Engineer: The target is a DUF2158 domain-containing protein from Hyphomicrobiales, possibly just one domain of it.

Target sequence: MTYRTGDHVKHIPSGEEWVVAWCDGDDLAWCGWPDGMARTSDCRLVKRASDDEHMRAVFEVSKSDGPRGAKVRRMYPEVAARAAKEGE

Starting nanobody: QVQLQESGGGLVQAGGSLRLSCAASGRTRSIANIGWFRKAPGKEREFVAAISWALGFTYYADSVKGRFAFSRDNAKNTVYLQMNSLKPEDTAVYYCVARVETGGGEKALDYYNYWGQGTQVTVSS

Modelled complex:
């Protein structure tokens, strides 16, 4: 089960819907209120990001100076670089 | 350090509208979320609305869904809360909050919350 940046997921234990910041194995970081971490296996897909939505989401998260921006830049270097170039 | 400056509160009749603003300044590049909480006399502080800064998605308390709309102006590091169809029950001090990533590793995210001074919203019947 693999999610990508920009996917919408539902966290089964809490019932909350989140937007994926990154997913790496059973570790999932999400954007919401508040941000957090969860097990990937505790989530289900609500809406798959299109390729364009995914690229835009990677670009936007990668702008952060914090740890999740750094993680996204490491996971998606070609997409992040292309998205940054296109966003100029 | 992040500083928040709120504006837009006031007195309005039931059914009316107000727009709150919150301008963020300082080290804003690690802001994860900006949102609004409110505190009414005799009640606990409650969540109203928030935005995921990076992705622009908004989240609302059930009590305000459909009546309040969150928006932002990235160029000004400013968020807005458009409050429509106001009810006396919306009377409260509204606080802007910025949630900022302060460090930590990939496995444990550390956050610090910066609060604004609050702005009074009073809805008369």
């Amino acid at each position: 089960m693999t999610y990508r940046t920009g996917d919408h997921v539902k966290h089964i234990p809490s019932g909350e819907e989140w937007v994926v910041a990154w997913c790496d194995g059973d570790d999932l970081a999400w954007c919401g209120w508040p941000d957090g971490m969860a097990r990937t296996s505790d989530c289900r897909l609500v809406k798959r990001a299109s390729d364009d939505e995914h690229m835009r989401a990677v670009f936007e998260v990668s702008k952060s100076d914090g740890p999740r921006g750094a993680k996204v830049r490491r996971m998606y270097p070609e997409v992040a670089a292309r998205a940054a170039k296109e966003g100029e | 350090q992040v500083q928040l400056q709120e504006s837009g509160g006031g007195l309005v009749q039931a059914g009316g509208s107000l727009r709150l603003s919150c301008a963020a300044s300082g080290r804003t590049r690690s802001i994860a979320n900006i949102g609004w909480f409110r505190k009414a006399p005799g009640k606990e502080r409650e969540f109203v609305a928030a935005i995921s800064w990076a992705l622009g998605f908004t989240y609302y308390a059930d009590s305000v869904k459909g009546r309040f709309a969150f928006s932002r102006d990235n160029a000004k590091n400013t968020v807005y809360l458009q409050m429509n169809s106001l009810k006396p029950e919306d009377t409260a001090v509204y606080y802007c909050v910025a949630r900022v990533e302060t460090g930590g590793g990939e496995k444990a995210l550390d956050y610090y919350n910066y609060w604004g001074q609050g702005t009074q919203v009073t809805v008369s019947s």

Where is the site?

Analyst: It spans the target's strand residues V19 and C31, the G32 to D35 loop, and helices and a loop from A57 to R74. Numbering is sequential along each chain, including the nanobody. Every structure and binding outcome here is computed, not measured.

Engineer: What does R29E/Y111F do to the binder?

Analyst: It is predicted to weaken binding greatly, leaving no reliable pose. R29 in CDR1 lies against target D65, which glutamate may repel. Phenylalanine also lacks the hydroxyl of CDR3's Y111, which hydrogen-bonds to target R68.

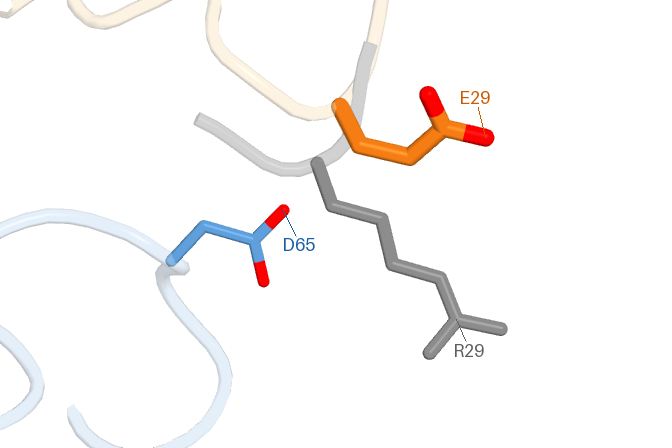
R29E beside target D65, with old side chains gray, new ones orange and target residues blue. Dashes in these pictures mark polar contacts in a single prediction; the discussion ignores those that don't recur across predictions.

Engineer: And L55P/Y111F?

Analyst: Binding is predicted to weaken. L55 in CDR2 touches target V19, C31, A57 and V61, while proline reaches only A57, probably underfilling this hydrophobic patch. F111 trades the bond to target R68 for contact with D35.

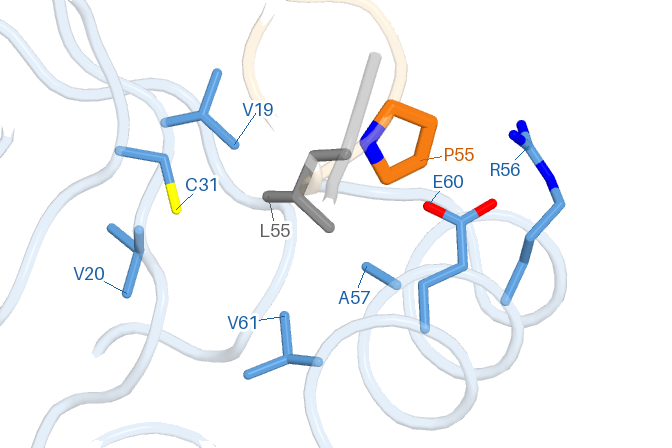
L55P with target V19, C31, A57 and V61.

Engineer: What about A32P/V97P?

Analyst: The prediction is much weaker binding, with no trustworthy pose. Binder A32 only grazes target D35, and V97 rests against target W33. Prolines may distort the backbone in CDR1 and at CDR3's base.

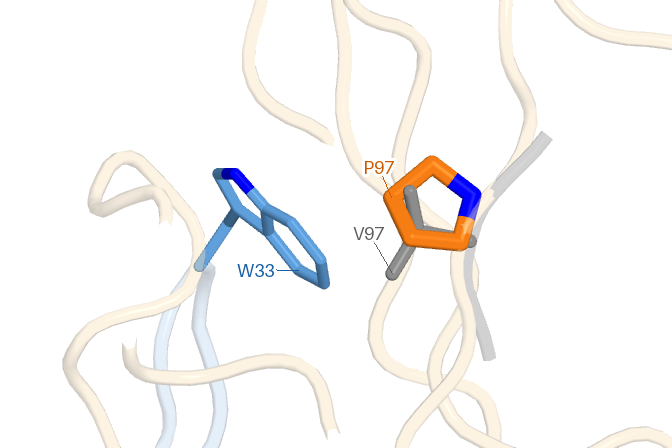
V97P, overlaid on the earlier pose, with target W33.

Engineer: How does N33D/R99Y fare?

Analyst: It is predicted to weaken binding, and the pose is uncertain. Binder N33 hydrogen-bonds to target G32 and D35; aspartate cannot donate those bonds and may repel D35. Tyrosine could also disturb R99's fit against target W33 and P34.

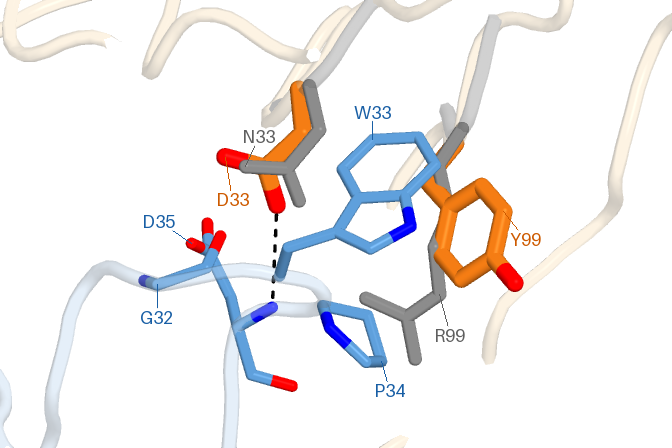
N33D/R99Y with target G32, W33, P34 and D35.

Engineer: And S30Y/L109D?

Analyst: Weaker binding is predicted, without a dependable pose. Binder S30 just brushes target S64 to G66, while L109 lies against target M37 and P67. A charge may suit that nonpolar surface poorly.

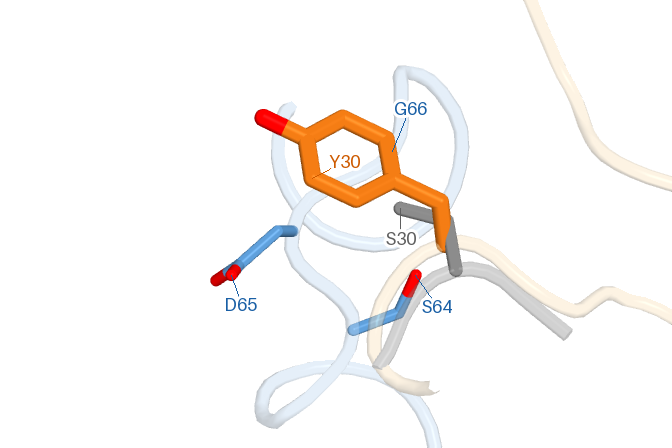
S30Y with target S64, D65 and G66.

Engineer: What happens with A32N/L109I?

Analyst: This pair is predicted to strengthen binding and becomes the best design so far. The contacts hardly explain it: binder N32 grazes target D35 and R68, and I109 has no steady partner. Binder E101 no longer sits near target D35, perhaps easing repulsion, though that also happens with L55P/Y111F.

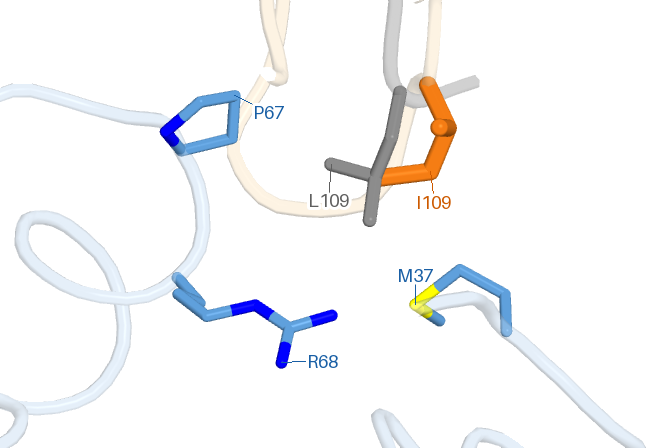
L109I with target M37, P67 and R68.

Engineer: From there, L55H/E106W?

Analyst: Predicted binding weakens sharply, and no clear pose emerges. Histidine brings polarity to L55's hydrophobic patch, while tryptophan removes the salt bridges from CDR3's E106 to target K71 and R74. Either could matter.

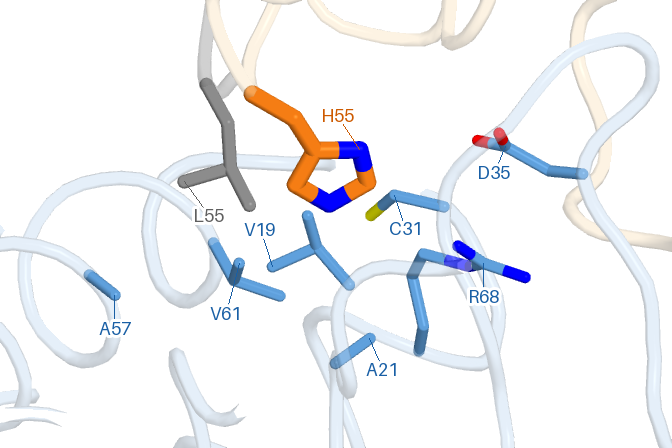
L55H, overlaid on the earlier pose, with target V19, C31, A57 and V61.

Engineer: And N32D/E106Y?

Analyst: It is predicted to weaken binding greatly, with the pose unresolved. Aspartate at binder position 32 may repel nearby target D35, and tyrosine cannot form E106's salt bridges.

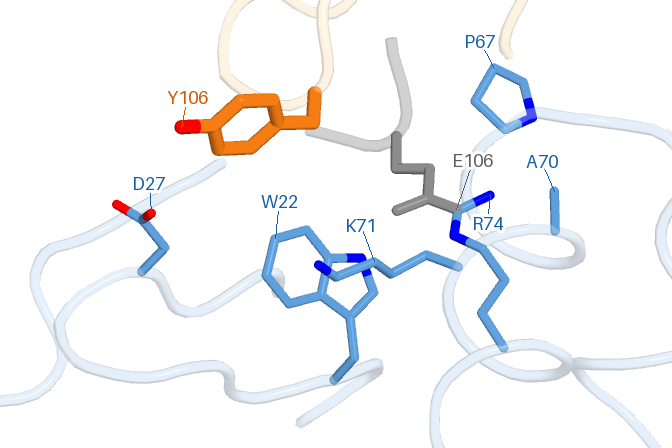
E106Y with target W22, K71 and R74.

Engineer: What about Y59W/K107I?

Analyst: Binding is predicted to weaken markedly, and the nanobody sits differently. Binder Y59 contacts target G32 and W33, while K107 lies against target W22 and M37 and forms a salt bridge with D27. Neither replacement holds a steady contact, suggesting lost anchors.

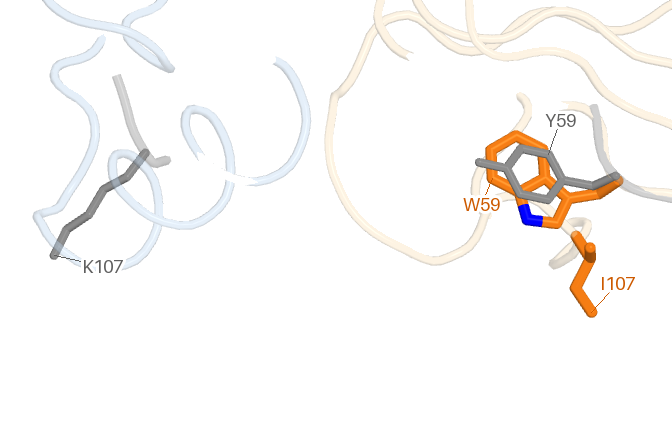
K107I/Y59W, with the old binder overlaid on the new pose and no target residue near enough to draw.

Engineer: How about S30Y/E106Y?

Analyst: Together they are predicted to strengthen binding, giving the best design so far. Binder Y30 lies against target D65 and G66, and Y106 trades salt bridges for packing against target W22 and K71. Binder N33 also gains contacts with target P34 and D35. Broad rings plausibly cover more surface, and their success here casts suspicion on their earlier partners, L109D and N32D.

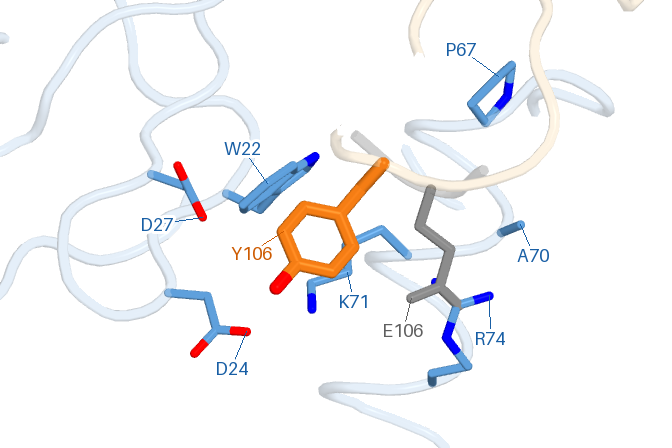
E106Y with target W22, D27, K71 and R74.

Engineer: Building on that, N33R/S52F?

Analyst: Far weaker binding is predicted, with no convincing pose. Binder N33 and S52 both hydrogen-bond to target D35 and sit close against its loop, where bulky replacements probably lack room.

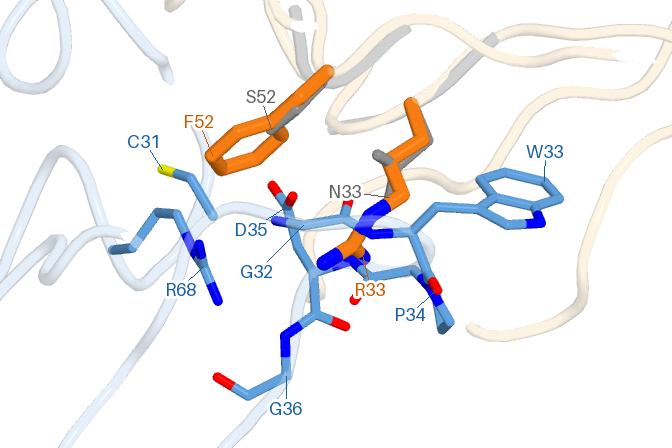
N33R/S52F, overlaid on the earlier pose, with target C31 through G36.

Engineer: And Y30Q/L55Y?

Analyst: These are predicted to weaken binding substantially. Binder Y55 keeps leucine's contacts and adds a hydrogen bond to target V20's backbone, but Q30 only skims target D65, and binder S52 loses its bond to target D35. The larger ring may displace CDR2, though losing Y30 could matter as much.

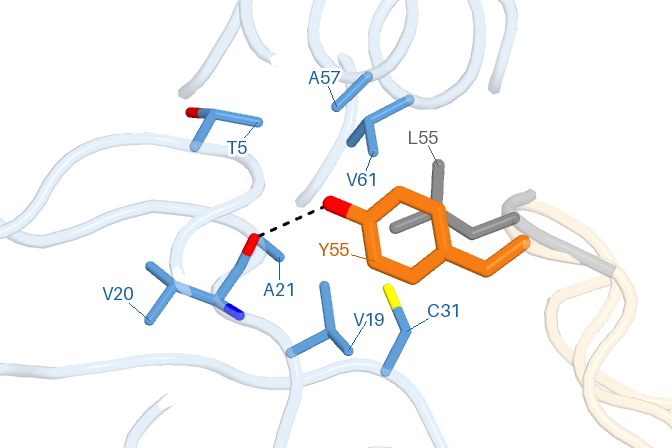
L55Y with target V19, V20, C31, A57 and V61.

Engineer: What does N32G/K107S do?

Analyst: Predicted binding weakens by a wide margin. Binder G32 retains little of asparagine's contact with target D35, and S107 loses the salt bridge to target D27. Binder E101 also returns near target D35. Glycine may loosen CDR1, and both losses of K107 suggest its charge matters.

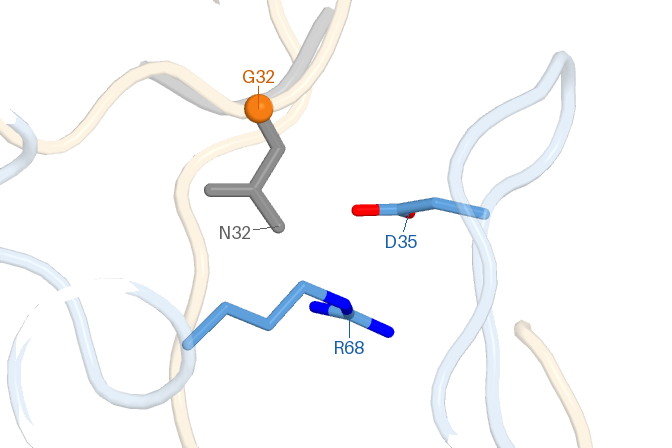
N32G with target D35 and R68.

Engineer: And N32A/G35I?

Analyst: Binding is predicted to strengthen, so this is now the best design so far. The restored binder A32 still touches target D35. Binder I35 reaches target W33, where glycine has no steady contact, plausibly filling a gap beside the ring.

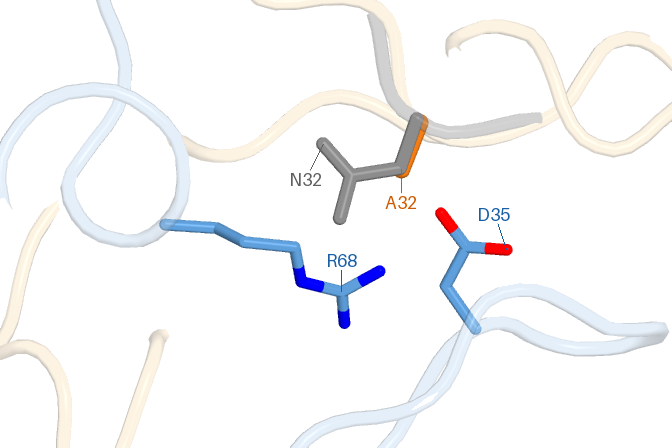
N32A with target D35 and R68.

Engineer: What about R29I/L55W on that design?

Analyst: It is predicted to weaken binding severely, and no pose is credible. Binder R29 here hydrogen-bonds to the target backbone from K63 to D65 and forms a salt bridge with D65. Isoleucine cannot supply that charge, and tryptophan may overfill L55's patch.

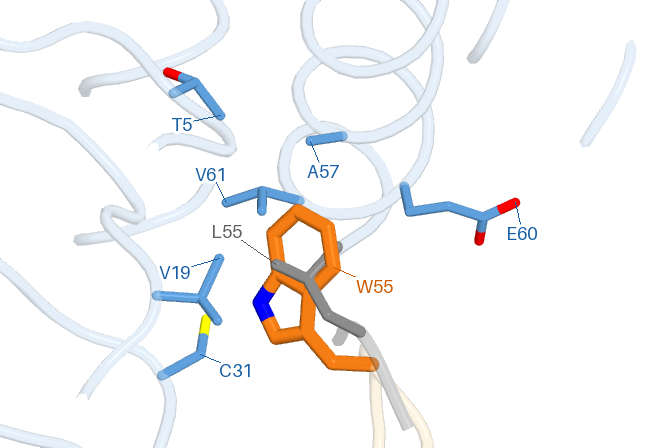
L55W, overlaid on the earlier pose, with target V19, C31, A57 and V61.

Engineer: And F57L/G105N?

Analyst: This design is predicted to strengthen binding and is kept. Binder L57 keeps phenylalanine's contact with target V19 and exchanges H8 for C31, perhaps fitting the hydrophobic patch better. Binder position 105 only grazes target P67 either way, so its contribution is unclear.

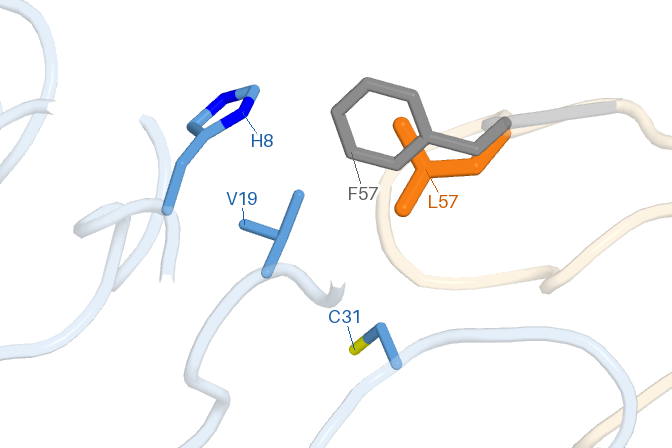
F57L with target H8, V19 and C31.

Engineer: Which design is best overall?

Analyst: That one, carrying S30Y/G35I/F57L/G105N/E106Y/L109I. It is predicted to bind far more strongly than the start, with a confidently modelled interface in which binder I109 now contacts target P67 and R68.

Its sequence: QVQLQESGGGLVQAGGSLRLSCAASGRTRYIANIIWFRKAPGKEREFVAAISWALGLTYYADSVKGRFAFSRDNAKNTVYLQMNSLKPEDTAVYYCVARVETGGNYKAIDYYNYWGQGTQVTVSS

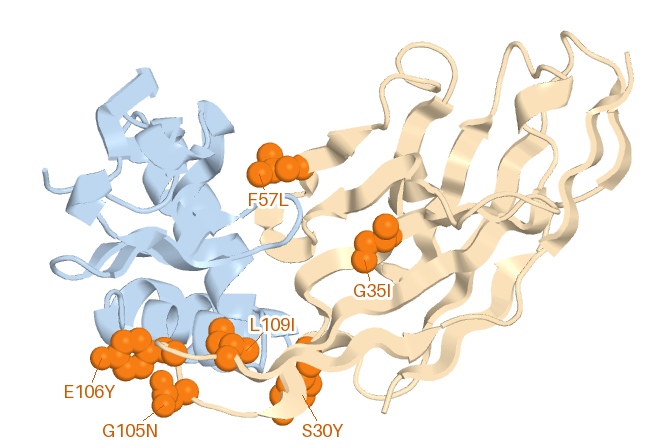
The final complex, with the target pale blue, the binder pale orange and side chains that differ from the start as orange spheres.

Engineer: What does this target want from a binder?

Analyst: The predictions favor hydrophobic cover for target W33, from binder I35, F47, A50 and Y59, and leucines at binder 55 and 57 for the patch around target V19 and C31. Small polar side chains, binder N33 and S52, suit target D35. Binder R29 and K107 supply positive charges for target D65 and D27, while tyrosines at binder 30 and 106 cover target D65/G66 and W22/K71.

Substitutions come in pairs, so individual credit remains an inference. Still, the predictions argue against acids near target D35 or D65, prolines in these binding loops, bulk at binder 33 and 52, and replacing binder R29, L55 or K107.